Researcher: The target is a heavy-metal-associated domain-containing protein from Micrococcales, possibly just one domain of it. The binder is an antibody Fv.

Target: MATTNFLVSGMHCGGCANTVRQRVEQVPGVRGLTVDPSTGMLAVDGDEDLDGAAVLAAVEQAGYEAVRA

Starting design: VH: QVQLVQSGSELKKPGASVKVSCKASEYTLDNPTINWVKQAPGQGFEWMGWINFETGDLTYAQGFTGRFVFSLDTSVSTAYLQISSLKAEDTATYYCANVKNGALSYWGQGTTVTVSS VL: DVVMTQTPPSLPVNPGEPASISCRSSQSLEYSDYEIRLHWYLQKPGQSPQLLIYKVSNRFSGVPDRFSGSGSGTDFTLKISWVEAEDVGVYFCSQSREMRWTFGGGTKLEIK

Predicted structure:
Amino acid sequence: MATTNFLVSGMHCGGCANTVRQRVEQVPGVRGLTVDPSTGMLAVDGDEDLDGAAVLAAVEQAGYEAVRA
Amino acid sequence: QVQLVQSGSELKKPGASVKVSCKASEYTLDNPTINWVKQAPGQGFEWMGWINFETGDLTYAQGFTGRFVFSLDTSVSTAYLQISSLKAEDTATYYCANVKNGALSYWGQGTTVTVSS
Amino acid sequence: DVVMTQTPPSLPVNPGEPASISCRSSQSLEYSDYEIRLHWYLQKPGQSPQLLIYKVSNRFSGVPDRFSGSGSGTDFTLKISWVEAEDVGVYFCSQSREMRWTFGGGTKLEIK
Repeated sequence: MATTNFLVSGMHCGGCANTVRQRVEQVPGVRGLTVDPSTGMLAVDGDEDLDGAAVLAAVEQAGYEAVRA
Repeated sequence: QVQLVQSGSELKKPGASVKVSCKASEYTLDNPTINWVKQAPGQGFEWMGWINFETGDLTYAQGFTGRFVFSLDTSVSTAYLQISSLKAEDTATYYCANVKNGALSYWGQGTTVTVSS
Repeated sequence: DVVMTQTPPSLPVNPGEPASISCRSSQSLEYSDYEIRLHWYLQKPGQSPQLLIYKVSNRFSGVPDRFSGSGSGTDFTLKISWVEAEDVGVYFCSQSREMRWTFGGGTKLEIK
């Protein structure tokens, strides 16, 4: 199990964090996550084969942007 | 394919208000944001900001934080741009656009607002 | 904000000839893990813009393969291998870093 950090742009509300969480937790290999809307930090606990590009795509589908930190 | 249909063009006097609508088609949007973009006559594009249909979150670009208001009516899949206290410099075509693959991939047909005394 | 500078501002061309449009950003558009968010649009006379190329080199659906994009860092190019009359209009580059869009000033392509 490894933690991968992402920086999410565009979140300005508490509900935004929920939407991001819901999309990212459906990505195969995600085991847990923390999202902080005030800093934009998204910490993803997942399998070693977790596809980081899939995480970024999930964030985009929520209406936001992520980069790997 | 996503279609964005905007309300018709408007002729206004200085000091009036205008509300431009942008209706998303029956398609599910891949990205839930609607972006607003201004094009003054003979000019390029200025991004005005975006609003998110799922969260209601929004951002205004610098220069568009005063007289410009984005809003939604999710029951009819419609986003709105309201401009109050219209000035001659607000004369422009206003577009709504939706993101796919990081780009503004789908654009409405544009709504021309003309402010003339 | 990231400033986008296009050259040339006007591009007269004979039908059947190639065309090339340059776009330069004030900051690098490169990200460590992801594709560069630099896009190209065409606005034909009297129409709304249409996406041609997204993320430097990807043709959008329905765009002919005579349109191609390339570049990296701060320097990007749109090429038309063979100009047709229907290509007349104004071409814009745009970047979308951090969900904030900025556009180049445009290049007007005209038939000589």

Where is the site?

Modeller: It spans the target's G10–C13 loop, helical residues including R23, L56 and E60, the G63–Y64 loop and the E65–R68 strand. Binder residues carry VH or VL, numbered sequentially along each chain; unprefixed residues are the target's. All structures and binding effects here are predictions from evaluating modelled interfaces, not measurements.

Researcher: Predict the direction in which VH T55V/VL Y31S shifts affinity.

Modeller: Upward; affinity likely rises, and this mutant becomes the working design. In CDR-H2, valine keeps threonine's contact with T19 but gives up the hydrogen bond to Y64. In CDR-L1, serine loses tyrosine's contact with V67. Meanwhile VH E54 gains a hydrogen bond to T19, and VL D33 meets L56. A more hydrophobic side chain may suit VH 55, but neither substitution is isolated.

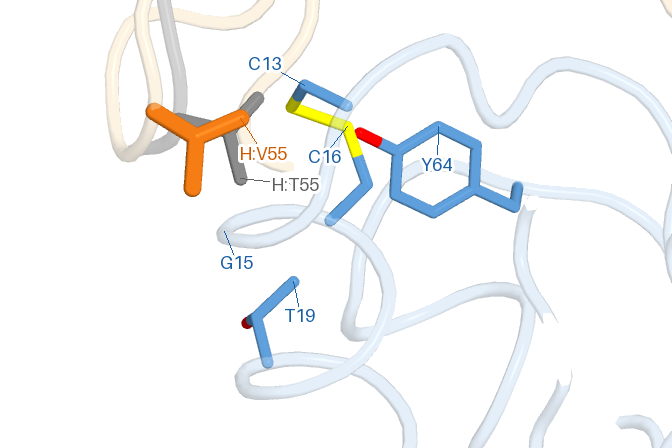
VH T55V near C13, C16, T19 and Y64, with the old side chain gray, the new one orange and target residues blue. Here and below, any dashes link polar atoms that lie close in one sampled model; the text counts only contacts that most of the models share.

Researcher: Briefly: VH E54Q/VH N101W and predicted binding?

Modeller: Impairs it severely, leaving no reliable binding arrangement. VH E54 pairs with R23 and hydrogen-bonds to T19; neutral glutamine cannot form that salt bridge. VH N101, in CDR-H3, bonds to E60 through its backbone, where tryptophan's bulk may be awkward. Either could be responsible.

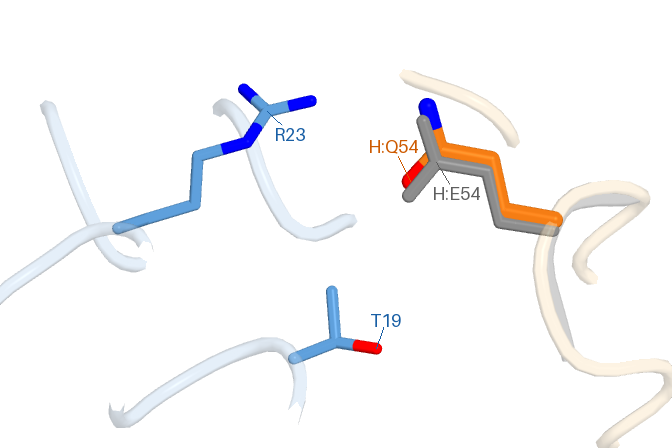
VH E54Q beside T19 and R23.

Researcher: Characterise the expected effect of VH P32F.

Modeller: Unfavourable: predicted binding suffers. This CDR-H1 proline rests against A62 and G63, whereas phenylalanine retains only A62. New backbone hydrogen bonds to G63 and A66 form elsewhere, but VH E54 loses its bond to T19. The compact, rigid proline probably fits this turn better.

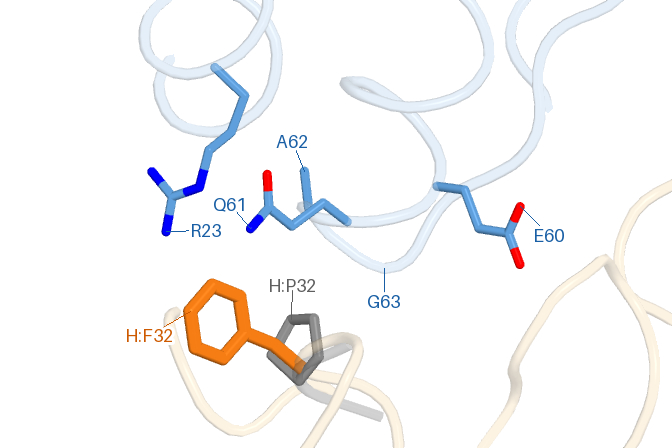
VH P32F near A62 and G63.

Researcher: Which way should VH K100H/VL E98Q shift affinity?

Modeller: Neither; affinity is likely about unchanged, so the working design stays. VH 100 only grazes E60 with either side chain. VL 98, in CDR-L3, bonds to E65 through its backbone, which glutamine preserves. The VH E54 bond to T19 disappears again, suggesting it is dispensable.

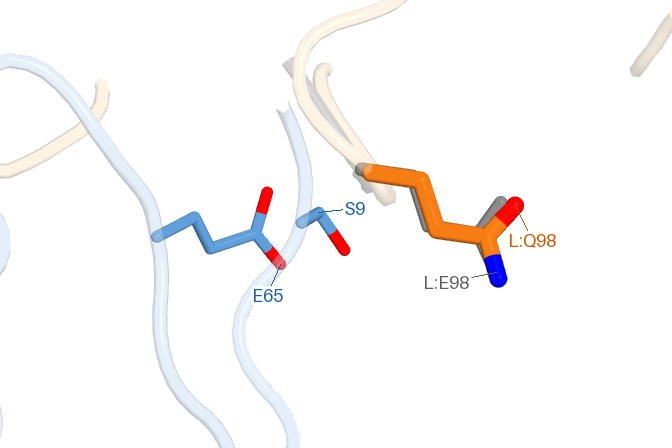
VL E98Q near S9 and E65.

Researcher: Briefly: VH P32S/VL D33Y and modelled binding?

Modeller: Impairs it greatly; the complex has no dependable pose. Serine removes the proline ring lying against A62 and G63, while tyrosine replaces a small acid beside L56 with a large aromatic. Lost loop rigidity or crowding could each explain it.

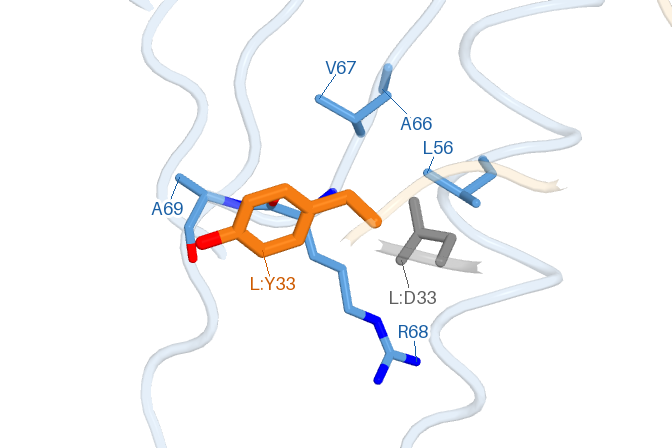
VL D33Y near L56 and R68, with the mutant laid onto the earlier design's pose.

Researcher: Characterise the predicted effect of VH G102S.

Modeller: Neutral: predicted binding is essentially unaltered, and the substitution is not adopted here. This CDR-H3 position keeps its backbone hydrogen bond to E60, and the serine hydroxyl adds another. There seems to be room for a small polar group, but an extra bond need not bring a net gain.

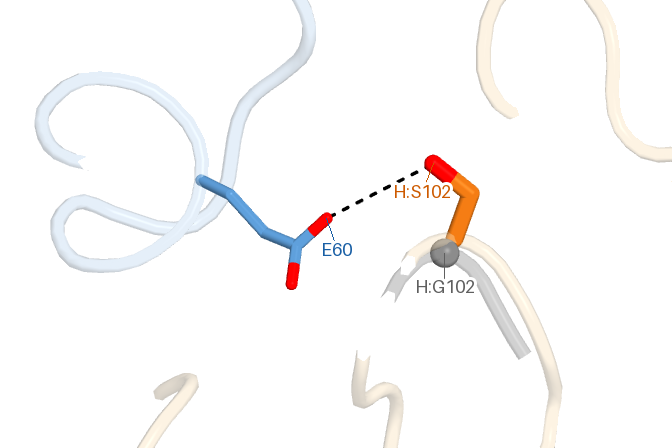
VH G102S beside E60.

Researcher: Predict how VH N52Y/VL D33M shifts affinity.

Modeller: Sharply downward; affinity likely drops, and no convincing complex emerges. VH N52, in CDR-H2, hydrogen-bonds to the A62 backbone, a short reach that tyrosine is unlikely to reproduce. Methionine might suit L56, but it removes the charge of VL D33. Their effects cannot be separated.

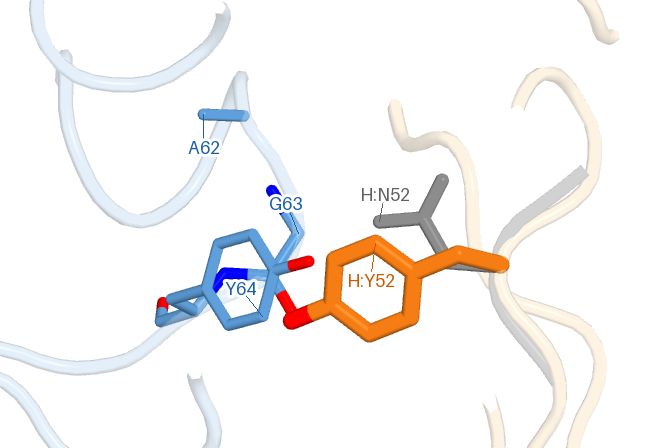
VH N52Y near A62, G63 and Y64, with the mutant laid onto the earlier design's pose.

Researcher: Briefly: VH P32S/VH N52H and expected binding?

Modeller: Impairs it badly, again without a trustworthy pose. Both original residues engage A62, proline by packing and asparagine by hydrogen bonding. Changing them together plausibly undoes a close fit against the target's backbone.

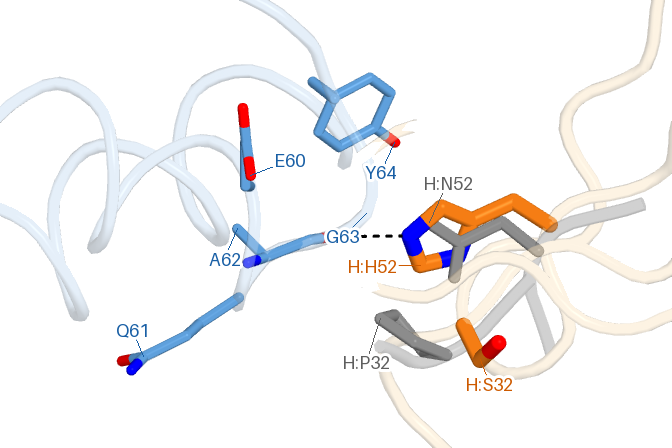
VH N52H and VH P32S near A62, G63 and Y64.

Researcher: Characterise the modelled effect of VL M99K.

Modeller: Unfavourable: predicted binding suffers. The CDR-L3 methionine lies along G63, Y64 and E65, with a backbone bond to E65. Lysine keeps all that and adds a hydrogen bond to the G63 backbone, so the contacts don't explain the decline. Partly burying a charge without a salt bridge may be the cost.

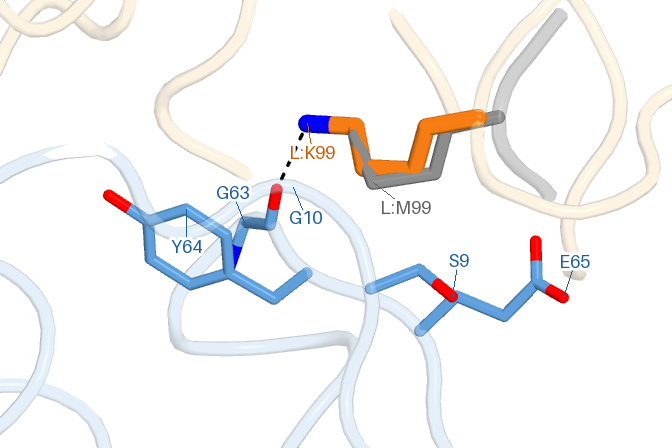
VL M99K alongside G63, Y64 and E65.

Researcher: Which way should VH L58W/VH V99Y move affinity?

Modeller: Neither; affinity likely stays about level, and the mutant is set aside. The original residues merely brush H12 and E60, respectively. Tryptophan's backbone now bonds to H12, while tyrosine presses against E60 and G63 and bonds to the G63 and Y64 backbone. However, VH N31 and VH G102 lose their hydrogen bonds to E60, so gains and losses may cancel.

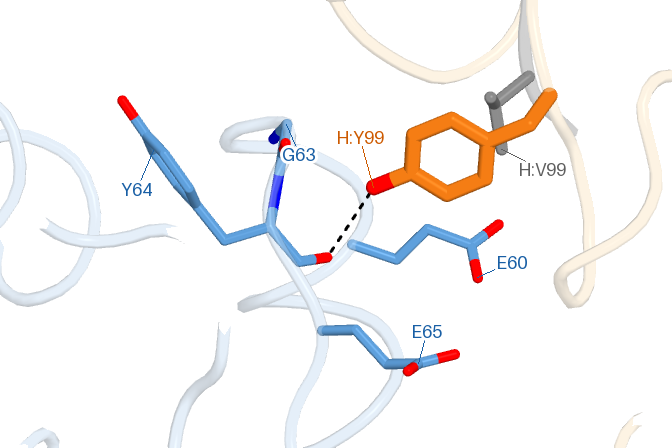
VH V99Y near E60, G63, Y64 and E65.

Researcher: Briefly: VH D30Q/VL E98Y and predicted binding?

Modeller: Impairs it. VH 30, in CDR-H1, stays peripheral, though glutamine removes a negative charge near R23. Tyrosine at VL 98 contacts S9 but forfeits the backbone bond to E65. That bond survived in the neutral mutant carrying VL E98Q, so its loss may matter, though either substitution could contribute.

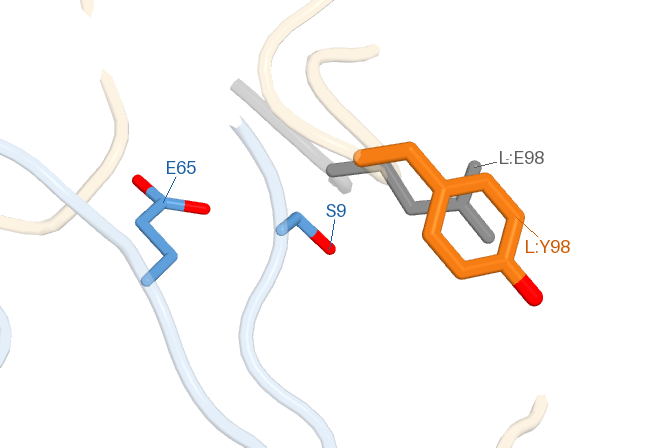
VL E98Y near S9 and E65.

Researcher: Characterise the expected effect of VH G102S/VL W101R.

Modeller: Favourable: predicted binding improves, and both substitutions enter the working design. Serine keeps the backbone bond to E60. The CDR-L3 tryptophan has no lasting target contact, whereas arginine forms a salt bridge with E65. VH W50 also shifts from H12 to Y64, and VH V99 meets E60. Since VH G102S alone is neutral, the new charge pair is the likelier cause, though the substitutions may cooperate.

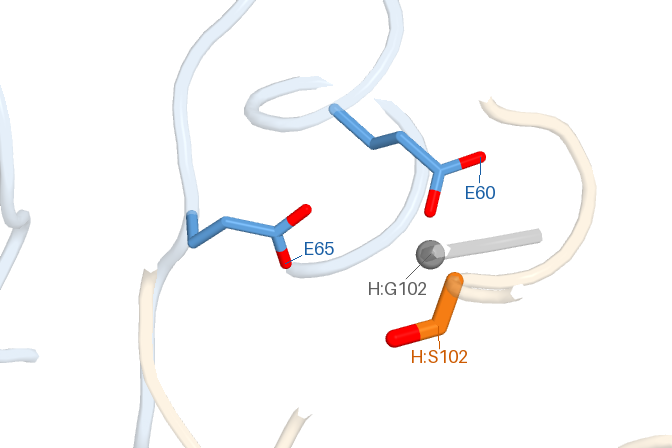
VH G102S near E60 and E65.

Researcher: Predict the direction of the affinity shift for VH L58A/VL S31G.

Modeller: Steeply downward; affinity likely drops, and no credible pose remains. VH L58 only skims H12, and VL S31 has no consistent target partner, so direct contacts don't explain this. Trimming the leucine or introducing a flexible glycine may unsettle the binding loops.

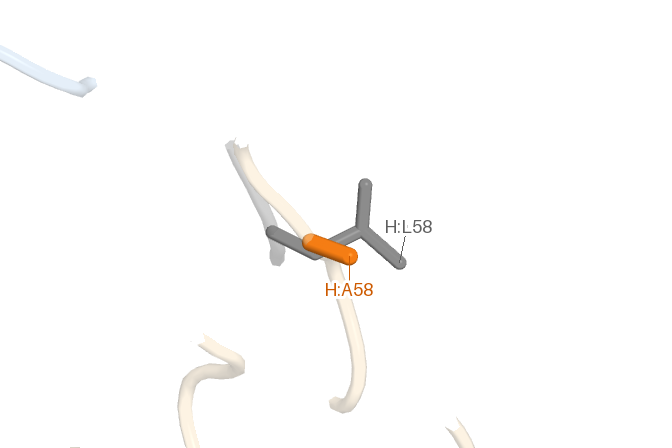
VH L58A, with the mutant laid onto the earlier design's pose and no target residue close enough to draw.

Researcher: Briefly: VH S102G/VL E98D and modelled binding?

Modeller: Impairs it heavily. Glycine retains the backbone bond to E60. VL E98 makes no persistent contact in the working design; aspartate regains the backbone bond to E65 but puts its negative charge close to that glutamate. VH V99 also leaves E60, and VH W50 leaves Y64. Repulsion is a plausible cause, since glycine and serine perform alike at VH 102 in the earlier background.

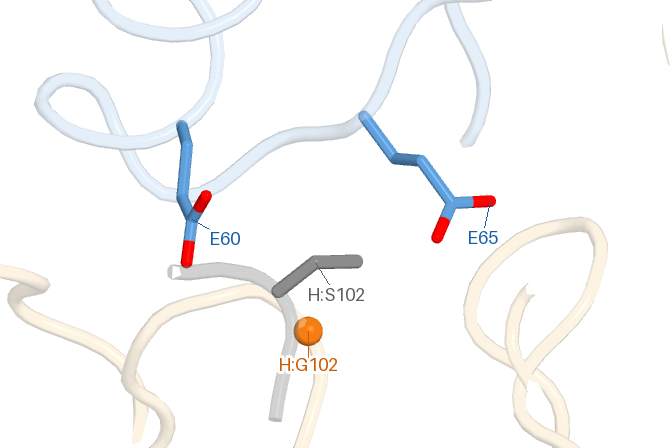
VH S102G near E60 and E65.

Researcher: Characterise the predicted effect of VL S32V.

Modeller: Strongly unfavourable: predicted binding suffers greatly. This CDR-L1 serine sits at the fringe of L56 and R68. Valine settles against R68, and hydrogen bonds to E65 and S9 appear elsewhere, but VL E35 loses contact with L56. The contacts hardly account for so large a drop; a branched, nonpolar residue may distort the loop.

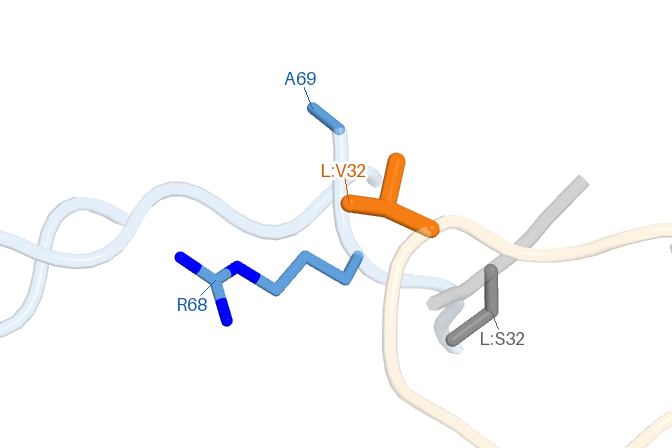
VL S32V near R68 and A69, with the old binder laid onto the new pose.

Researcher: Which way should VL S31Y shift affinity?

Modeller: Upward; affinity likely rises, and the substitution is kept. Where serine has no stable partner, the restored tyrosine lies against V67. VL D33 gains contact with R68, and VL M99 with Y64 and E65. The ring probably covers the hydrophobic valine and steadies CDR-L1. This hints that VH T55V drove the first mutant's gain, although the background now differs.

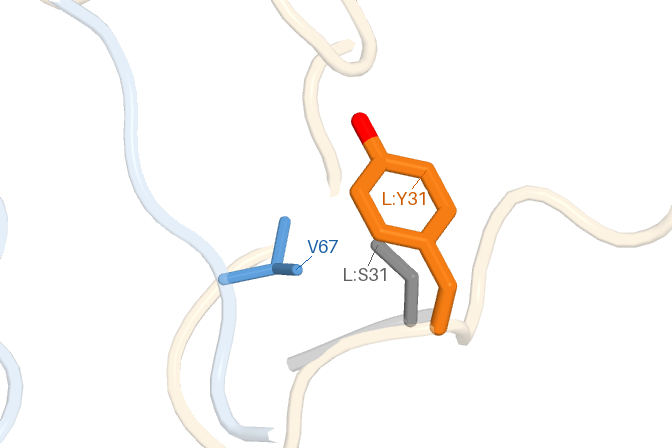
VL S31Y beside V67.

Researcher: Which design is best overall?

Modeller: That last mutant, predicted to bind far better than the start, with a confidently modelled interface. Its net substitutions are VH T55V/VH G102S/VL W101R.

Final design: VH: QVQLVQSGSELKKPGASVKVSCKASEYTLDNPTINWVKQAPGQGFEWMGWINFEVGDLTYAQGFTGRFVFSLDTSVSTAYLQISSLKAEDTATYYCANVKNSALSYWGQGTTVTVSS VL: DVVMTQTPPSLPVNPGEPASISCRSSQSLEYSDYEIRLHWYLQKPGQSPQLLIYKVSNRFSGVPDRFSGSGSGTDFTLKISWVEAEDVGVYFCSQSREMRRTFGGGTKLEIK

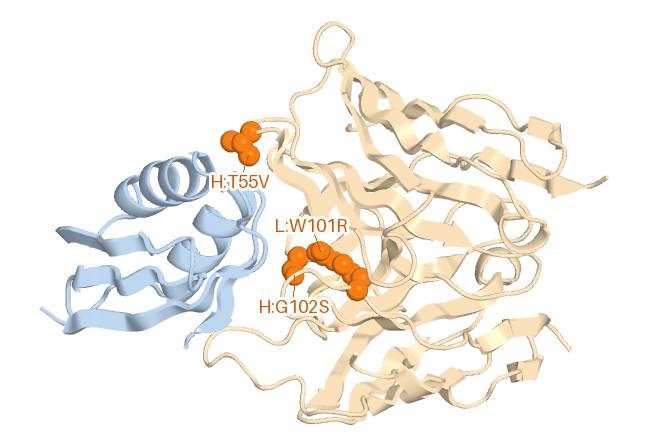
The whole final complex, with the target pale blue, the binder pale orange and side chains that differ from the start as orange spheres.

Researcher: What does this target want from a binder?

Modeller: The predictions favour complementary charges: VL R37 and VL R101 at E65, VH E54 at R23, and VL D33 at R68. They favour compact VH P32 and VH N52 against A62 and G63, and a small VH 102 whose backbone, with that of VH N101, bonds to E60. At the target's H12 loop, polar VH D57 and VH T59 supply hydrogen bonds, while VH V55 contacts C13. Aromatic or nonpolar side chains cover the rest: VH W50 and VL M99 at Y64, VL Y31 at V67, and VL Y34 at L56.

They disfavour phenylalanine at VH 32, lysine at VL 99 and valine at VL 32. On weaker evidence from paired substitutions, they also argue against rings at VH 52, removing the acids at VH 54 or VL 33, and bringing a negative charge close to E65.